Mutating a nanobody against a winged helix-turn-helix regulator

The target is a winged helix-turn-helix transcriptional regulator from Bacteroidota, possibly just one domain of the protein. The binder is a 126-residue nanobody. All structures and effects on binding here are presumably reasonable estimates from computation, and none has been measured.

Target sequence: MLTSKNPIDFRCSCAITSSLDILGDRWILVIIKQMLIEDVETFKDFLESPEAIATNVLTKRLKLLEEIGLITKSRRPGNNKTNYYHLTKEGLELTPVIVDLAIWSHDNLRTLNPTIGDYEELEHIKSNKAAYCQKLIKNYQEKLTPQ

Starting design: QVQLQESGGGLVMTGGSLRLSCAVSGRSLRALAIAWFRQAPGKEREFVSGMSGATGDTYSADSVKDRFTISRDKTKNTVYLQMNSLKPEDTAVYYCAAVRPKLFGVSSSEERYDYWGQGTQVTVSS

In silico complex, binder last:
């Protein structure tokens, strides 16, 4: 449910180029994967992540993601001042993009970054990628409606 | 800070069962990849079984996959290792380990894990 208020000045009509006008910086996909995989929900948690995003950059990126409808911001009932950020349905639709980036990076970037390690999950993910993505999305959505 | 505390070790006869616990504090199990490692005297520490925080998917070493089951209780923030059909070669100190996942968080390589428990001794007698 992306908003009709458009903060993006798109370069052209190409779909791939249009996606990169949003996703093509160093931080947008990092923020989305931190929320999806690492269960990051608060401004403080984003700042404490190893990617070391600066405060002003994080502020701008979270505002953009909210404005275009990829995340929501909320507070807990009876609450304090802490904002909690969650992926929307549209934000969760980026899950296959995140997974494919991780697979491509593991297969192609380990010579350049040898700290990318071997993981037990990788062969399972590659052979069952669609199911793995659906499981990530389902588990995320179940978090939002806890018992 | 993430802290891990193992319990449940002890002496058991061949063929017996034992359940190890790893109580996790400081971070939700959803936000951690958790694995069990073990080290027999004079041997290198080896991967036993692990669980992804994001999906709950489990992975086990071939030597134990038919006998050991990793599970979790999210309300207690605790991971378990159920060990059945124990053999003398299972005798080792068992360690719980954790790391913040970066999608592929479960690894058989111990150097990928940032947080470690103290270990609990399991001894399987004839």
């Amino acid at each position: 449910m992306l908003t009709s208020k458009n903060p993006i000045d798109f370069r052209c009509s190409c779909a791939i180029t249009s996606s990169l006008d949003i996703l093509g910086d160093r931080w947008i996909l990092v923020i989305i994967k931190q929320m999806l995989i690492e269960d990051v929900e608060t401004f403080k948690d984003f700042l404490e992540s190893p990617e070391a995003i600066a405060t002003n950059v994080l502020t701008k990126r979270l505002k953009l993601l909210e404005e275009i409808g990829l995340i929501t911001k909320s507070r807990r009932p009876g609450n304090n001042k802490t904002n909690y950020y969650h992926l929307t349905k549209e934000g969760l639709e980026l899950t296959p993009v995140i997974v494919d980036l991780a697979i491509w990076s593991h297969d192609n970037l380990r010579t350049l970054n040898p700290t990318i390690g071997d993981y037990e999950e990788l062969e399972h993910i590659k052979s069952n990628k669609a199911a793995y993505c659906q499981k990530l999305i389902k588990n995320y959505q179940e978090k939002l409606t806890p018992q | 800070q993430v802290q891990l505390q193992e319990s449940g070790g002890g002496l058991v006869m061949t063929g017996g069962s034992l359940r190890l616990s790893c109580a996790v504090s400081g971070r939700s199990l959803r936000a951690l990849a958790i694995a069990w490692f073990r080290q027999a005297p004079g041997k290198e520490r080896e991967f036993v079984s692990g669980m992804s925080g994001a999906t709950g998917d489990t992975y086990s070493a071939d030597s134990v996959k038919d006998r050991f089951t990793i599970s979790r209780d999210k309300t207690k923030n605790t991971v378990y290792l159920q060990m059945n059909s124990l053999k003398p070669e299972d005798t080792a100190v068992y360690y719980c380990a954790a790391v913040r996942p970066k999608l592929f968080g479960v690894s058989s390589s111990e150097e990928r894990y940032d947080y470690w428990g103290q270990g609990t001794q399991v001894t399987v007698s004839s």

Residues are numbered sequentially along each chain, without an antibody numbering scheme.

In the starting design, the binder's CDR3 loop lays L103 and F104 against a largely hydrophobic patch of target helices, including I37, V99, A102, I103, L122 and I125. Binder residues G105 to S108 then follow the target's Y119, E120 and E121, forming hydrogen bonds with the glutamates, while binder R100 makes a salt bridge with target E38. CDR2 sits near the target's Y132, K135, L136 and N139, and CDR1 reaches its E38 and K143. Each candidate below adds one mutation to the best design so far.

Candidate 1. After D to F at position 57, the binder is predicted to hold the target about as tightly as the starting design does. This CDR2 aspartate forms a salt bridge with target K135, whereas phenylalanine rests against target E120, E121 and H124. The new packing may offset the lost charge pair. The starting design stays.

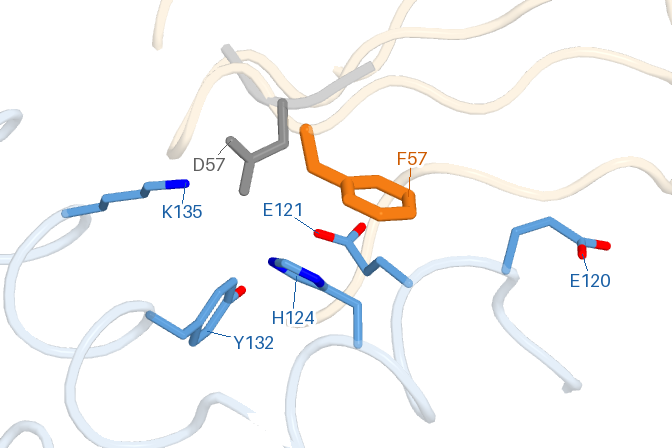
D to F at binder position 57, near target E120, E121, H124 and K135, with the old side chain gray, the new one orange and target residues blue. In every panel, a dashed line is a polar contact in that particular model; a bond that most other predictions lack is treated as absent in the text.

Candidate 2. The variant with R to T at position 112 should bind as well as the starting design, by prediction. The CDR3 arginine only grazes the target loop from T115 to Y119, and the shorter threonine just brushes Y119. Such light contact probably leaves little to lose. The mutation is not kept.

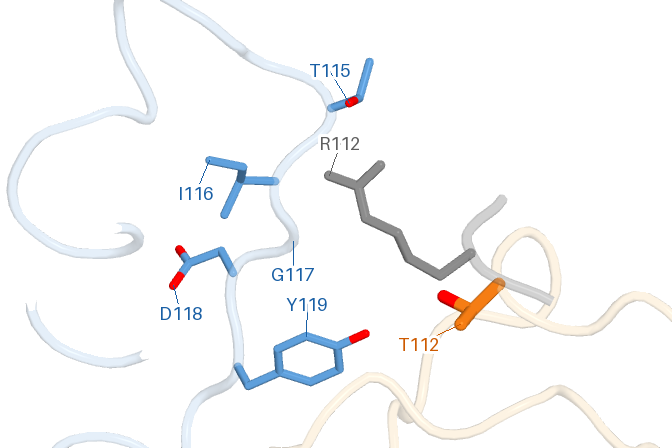
R to T at binder position 112, beside target T115 to Y119.

Candidate 3. For L to V at position 103, the predicted binding outlook is positive. Leucine in this CDR3 position touches target I37, V99 and A102, while valine keeps only A102. Over in CDR2, binder D57 and Y59 pick up contacts with target H124, including a hydrogen bond from Y59. A smaller hydrophobic side chain may let the binder settle more comfortably, even though it touches less itself. This becomes the best design so far, and V103 is carried forward.

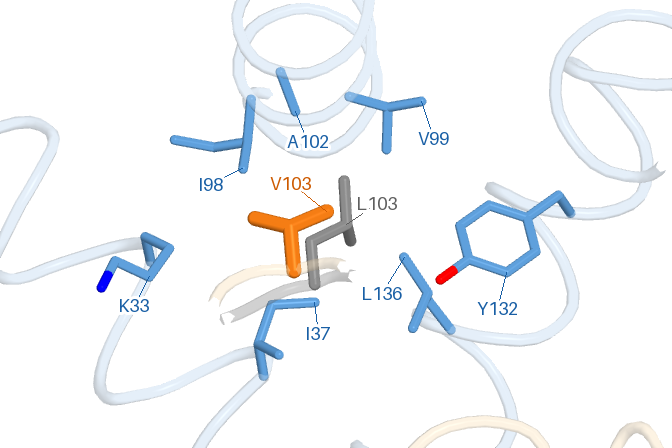
L to V at binder position 103, with target I37, I98, V99 and A102 among its neighbors.

Candidate 4. Consider T to V at position 55, which is not expected to change binding. Valine has nearly the shape of this CDR2 threonine and meets the same target residues, Y132, K135 and L136. The backbone hydrogen bond to target N139 disappears, as do the CDR2 contacts with target H124, while binder V103 gains target I37. The threonine hydroxyl seems dispensable, but removing it brings no advantage, so T55 stays.

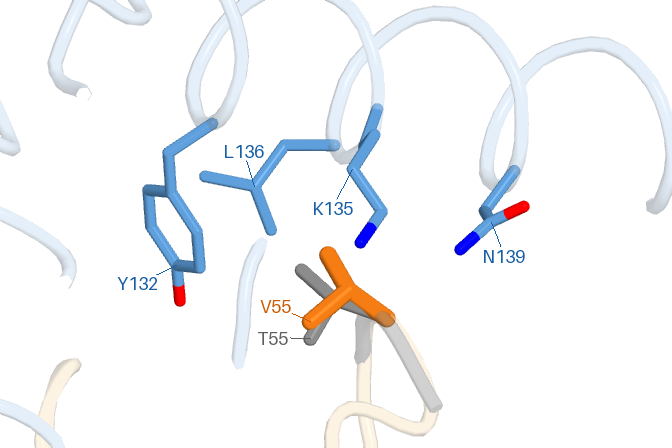
T to V at binder position 55, facing target Y132, K135, L136 and N139.

Candidate 5. With F to Y at position 104, the modelled binder appears to underperform the best design so far. The CDR3 phenylalanine nestles among target A102, I103, Y119, E121, L122 and I125. Tyrosine loses I103, E121 and I125 and reaches H106 instead. Its hydroxyl gains no hydrogen bond, and a plausible reading is that this mostly nonpolar pocket cannot take the extra polar group without displacing the ring. F104 is retained.

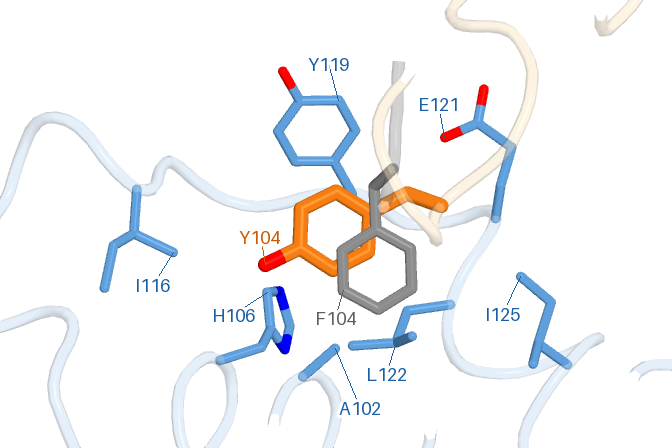
F to Y at binder position 104, among target A102, H106, Y119, L122 and I125.

Candidate 6. After F to I at position 104, the binder is predicted to hold the target more loosely than the best design so far does. Isoleucine keeps target A102 and I125 and adds I37 and Y132, but gives up I103, Y119, E121 and L122. Hydrophobicity alone is apparently not enough. Together with the tyrosine result, this suggests a pocket suited to the size and flat shape of a plain phenyl ring. F104 again stays.

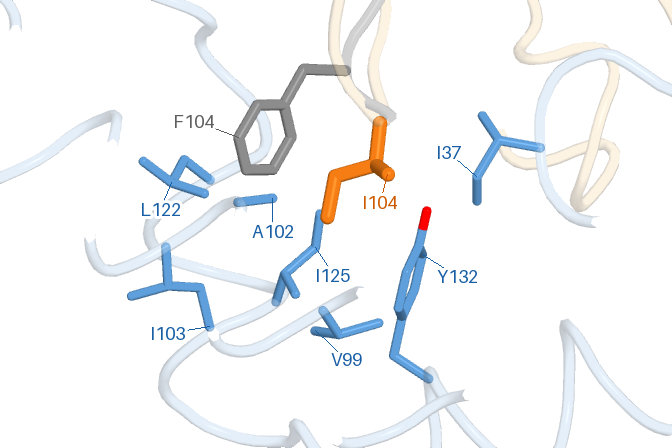
F to I at binder position 104, among target I37, A102, I103, L122, I125 and Y132.

Candidate 7. The variant with S to G at position 108 is expected to bind as well as the best design so far. The CDR3 serine hydrogen-bonds to target E120, and glycine reaches the same residue through its backbone. The main chain can apparently stand in for the hydroxyl here. The mutation is not carried forward.

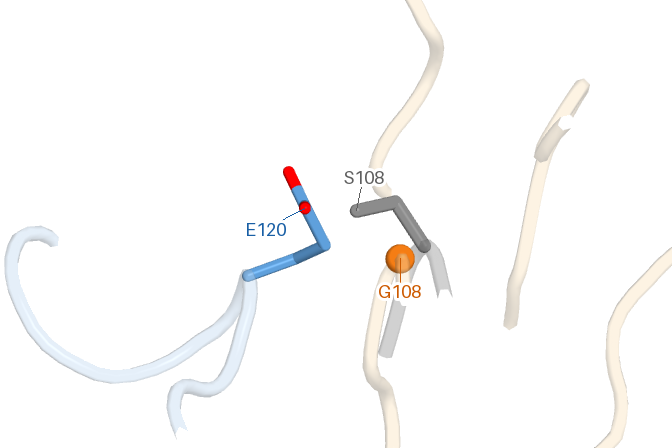
S to G at binder position 108, next to target E120.

Candidate 8. For A to Q at position 54, the computed binding outlook is neutral. This CDR2 alanine makes a backbone hydrogen bond to target N139. Glutamine preserves it, leans on target I37 and L136, and hydrogen-bonds to the I37 backbone. Meanwhile binder R100 loses its hydrogen bond to target S49. The gains may be cancelled by that loss or by the cost of ordering a flexible side chain. A54 stays.

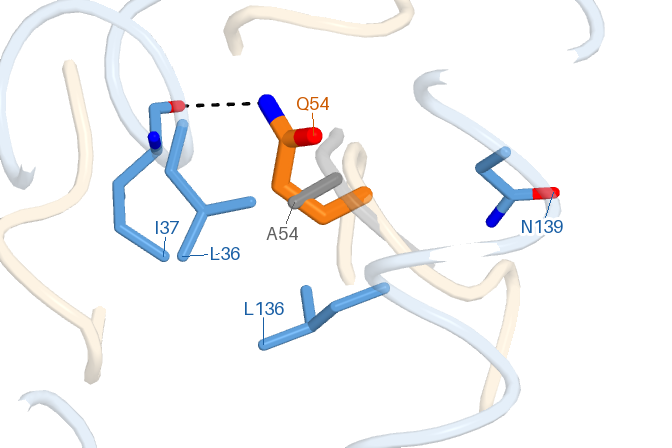
A to Q at binder position 54, near target L36, I37, L136 and N139.

Candidate 9. Take R to K at position 112, which leaves predicted binding unchanged. Arginine lightly touches target T115 and Y119, while lysine keeps the positive charge and hydrogen-bonds to the T115 backbone. A bond at the edge of the interface competes with water, which may be why it adds so little. The mutation is not kept.

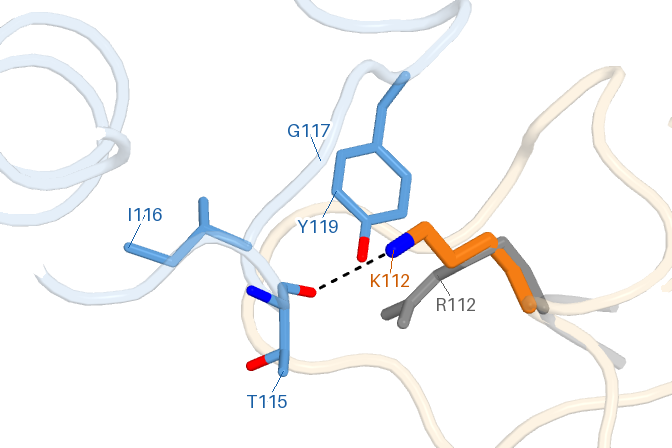
R to K at binder position 112, beside target T115, I116, G117 and Y119.

Candidate 10. With A to Y at position 54, the binder is predicted to fall far short of the best design so far. Like glutamine, tyrosine touches target I37 and L136 and keeps the backbone bond to N139, but it makes no bond to the I37 backbone. Binder R30 loses target D39, the CDR2 contacts with target H124 go, and binder V103 gains a backbone bond to target Y132. A rigid, bulky ring may shift the binder where a flexible glutamine can adapt, though the contacts do not explain so large a drop. A54 is retained.

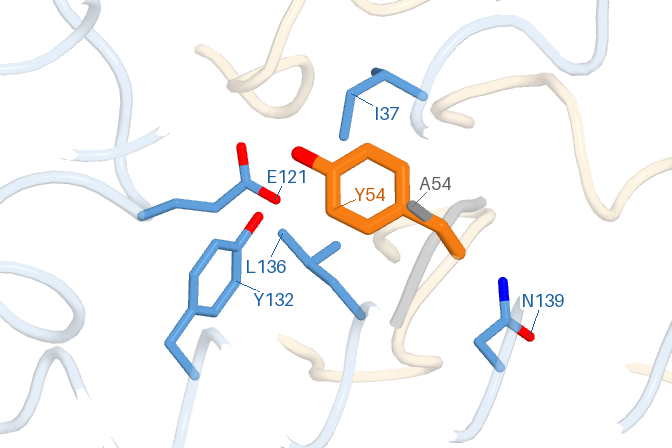
A to Y at binder position 54, near target I37, Y132, L136 and N139.

Candidate 11. After K to G at position 102, the binder is predicted to hold the target more tightly than the best design so far does. The CDR3 lysine only skims target E38 and P50, and glycine just grazes I37. The gains lie elsewhere: binder V103 now also meets target I98 and V99, and binder A31 in CDR1 meets target E38. Glycine's small size and backbone freedom may let the loop seat its hydrophobic tip better. The CDR2 contacts with target H124 vanish here too, so they seem inessential. This is the new best design so far, carrying G102 and V103.

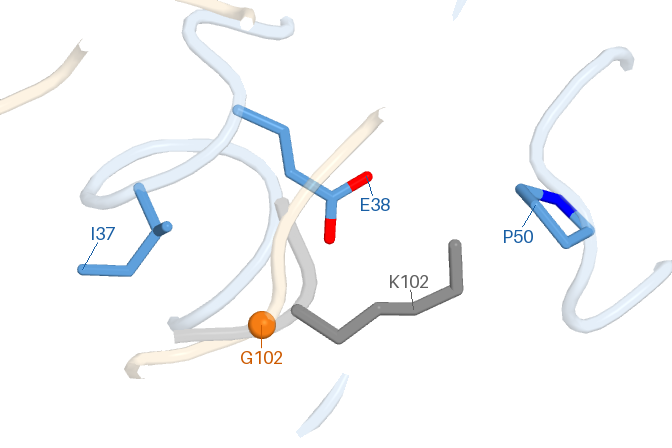
K to G at binder position 102, near target I37, E38 and P50.

Candidate 12. The variant with Y to M at position 59 should match the best design so far in predicted binding. The CDR2 tyrosine lies against target E120 and E121, while methionine keeps only E120. Nearby binder residues G53, A54 and D57 gain contacts with target N139, I37 and K135 respectively, as binder A31, F47 and R100 lose some of theirs. These shifts seem to balance, and the aromatic ring looks optional. Y59 stays.

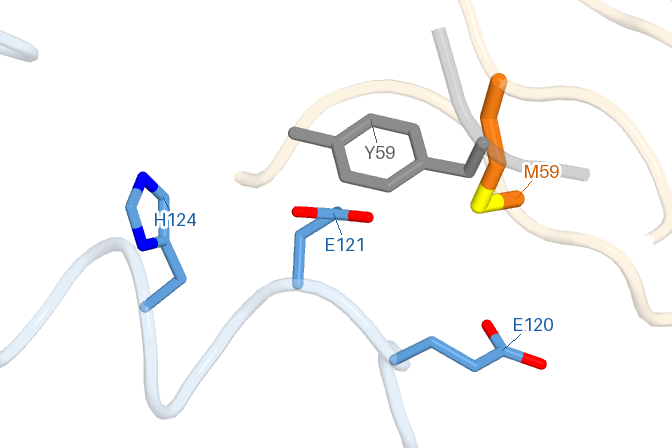
Y to M at binder position 59, near target E120, E121 and H124.

Candidate 13. For S to N at position 52, the predicted binding outlook is negative. This CDR2 serine makes only glancing contact with target E121 and Y132. Asparagine hydrogen-bonds to both and presses against E121, and binder V103 gains a backbone bond to Y132. On contacts alone this looks like an improvement, so they do not explain the result. The larger amide may crowd a spot where E121 already bonds to the CDR3 backbone. S52 is retained.

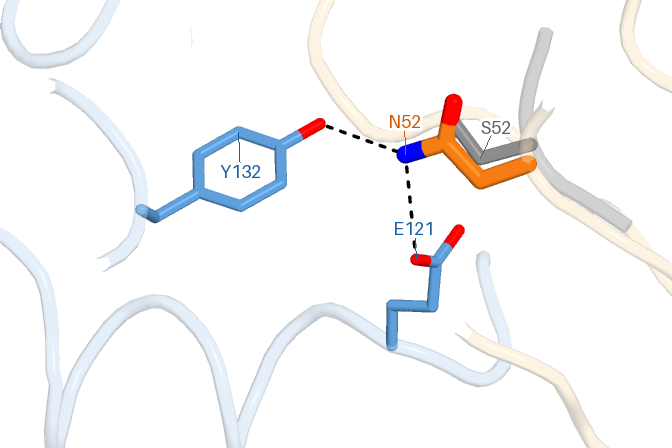
S to N at binder position 52, beside target E121 and Y132.

Candidate 14. Consider S to T at position 107, which is not expected to alter binding. In this CDR3 position, both residues hydrogen-bond to the backbone of target D118 and rest against Y119. Threonine keeps the hydroxyl, and its extra methyl group apparently fits without contributing much. The mutation is not kept.

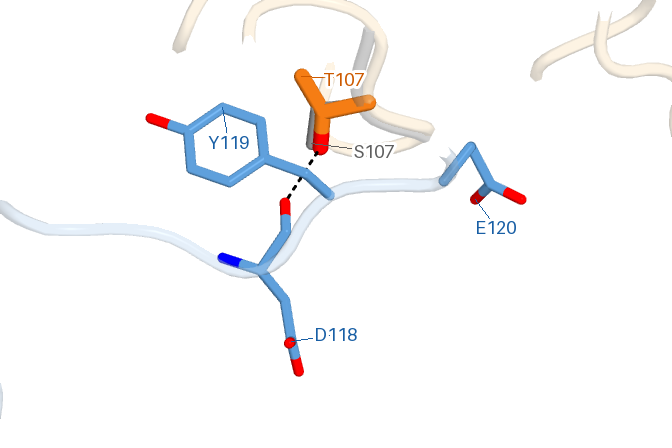
S to T at binder position 107, alongside target D118, Y119 and E120.

Candidate 15. With R to S at position 112, the modelled binder appears to match the best design so far. Arginine now hydrogen-bonds to the backbone of target T115, while serine makes no lasting contact with the target. Other contacts reshuffle as they do in candidate 12. Since threonine, lysine and serine are all tolerated, neither length nor charge seems important here. R112 stays.

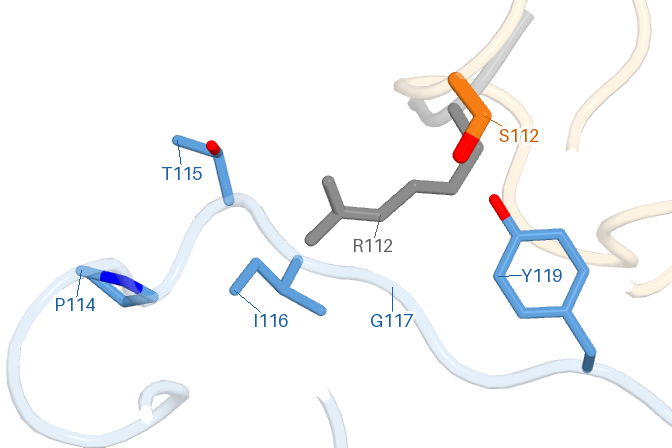
R to S at binder position 112, beside the target loop containing P114, T115 and Y119.

Candidate 16. After T to S at position 55, the binder is predicted to hold the target about as tightly as the best design so far does. Threonine touches target Y132, K135 and L136. Serine, lacking the methyl group, keeps only Y132 but gains a backbone hydrogen bond to N139. As with valine, a small side chain seems to serve despite changes in the detailed contacts. The mutation is not carried forward.

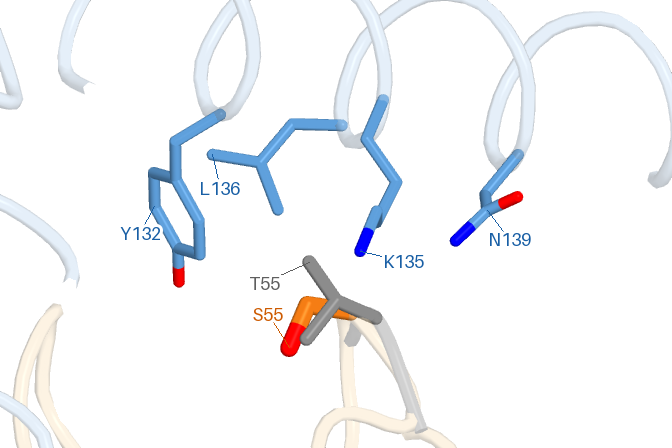
T to S at binder position 55, facing target Y132, K135, L136 and N139.

The best design overall is candidate 11, which combines L to V at position 103 with K to G at position 102. It is predicted to bind far better than the starting design, and its modelled interface is moderately confident.

Final design: QVQLQESGGGLVMTGGSLRLSCAVSGRSLRALAIAWFRQAPGKEREFVSGMSGATGDTYSADSVKDRFTISRDKTKNTVYLQMNSLKPEDTAVYYCAAVRPGVFGVSSSEERYDYWGQGTQVTVSS

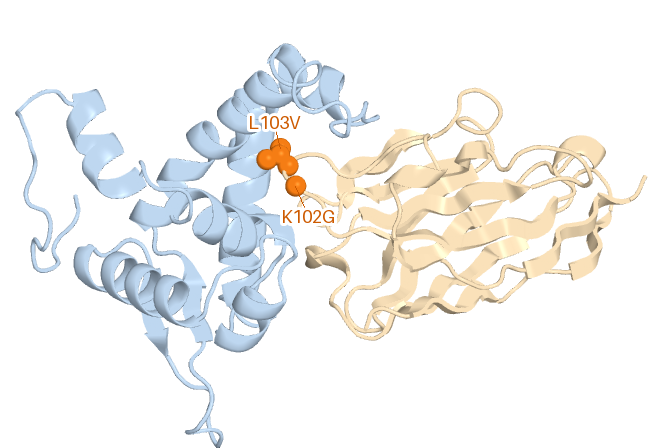
The whole final complex, with the target pale blue, the binder pale orange and the side chains that differ from the start as orange spheres.

Against this target, the predictions favor a compact, hydrophobic CDR3 tip. Binder position 104 does best with phenylalanine, in the pocket lined by target A102, I103, Y119, L122 and I125. Position 103 prefers valine to leucine, against target I98, V99 and A102, and position 102 prefers glycine to lysine.

Polar contacts surround that core. The backbone of binder G105 and V106 bonds to target E120 and E121, and binder R100 pairs with target E38, although no mutation tests these positions. Small residues at binder positions 107 and 108 suffice along the target's D118 to E120. In CDR2, the predictions support keeping serine at 52, alanine or flexible glutamine at 54, and a small side chain at 55. Binder positions 57, 59 and 112 tolerate the changes tried.

The predictions argue against tyrosine or isoleucine at binder position 104, asparagine at 52 and, most strongly, tyrosine at 54. Extra hydrogen bonds alone are a poor guide here: both predicted gains come from making a side chain next to the phenylalanine anchor, or one step further along the loop, smaller.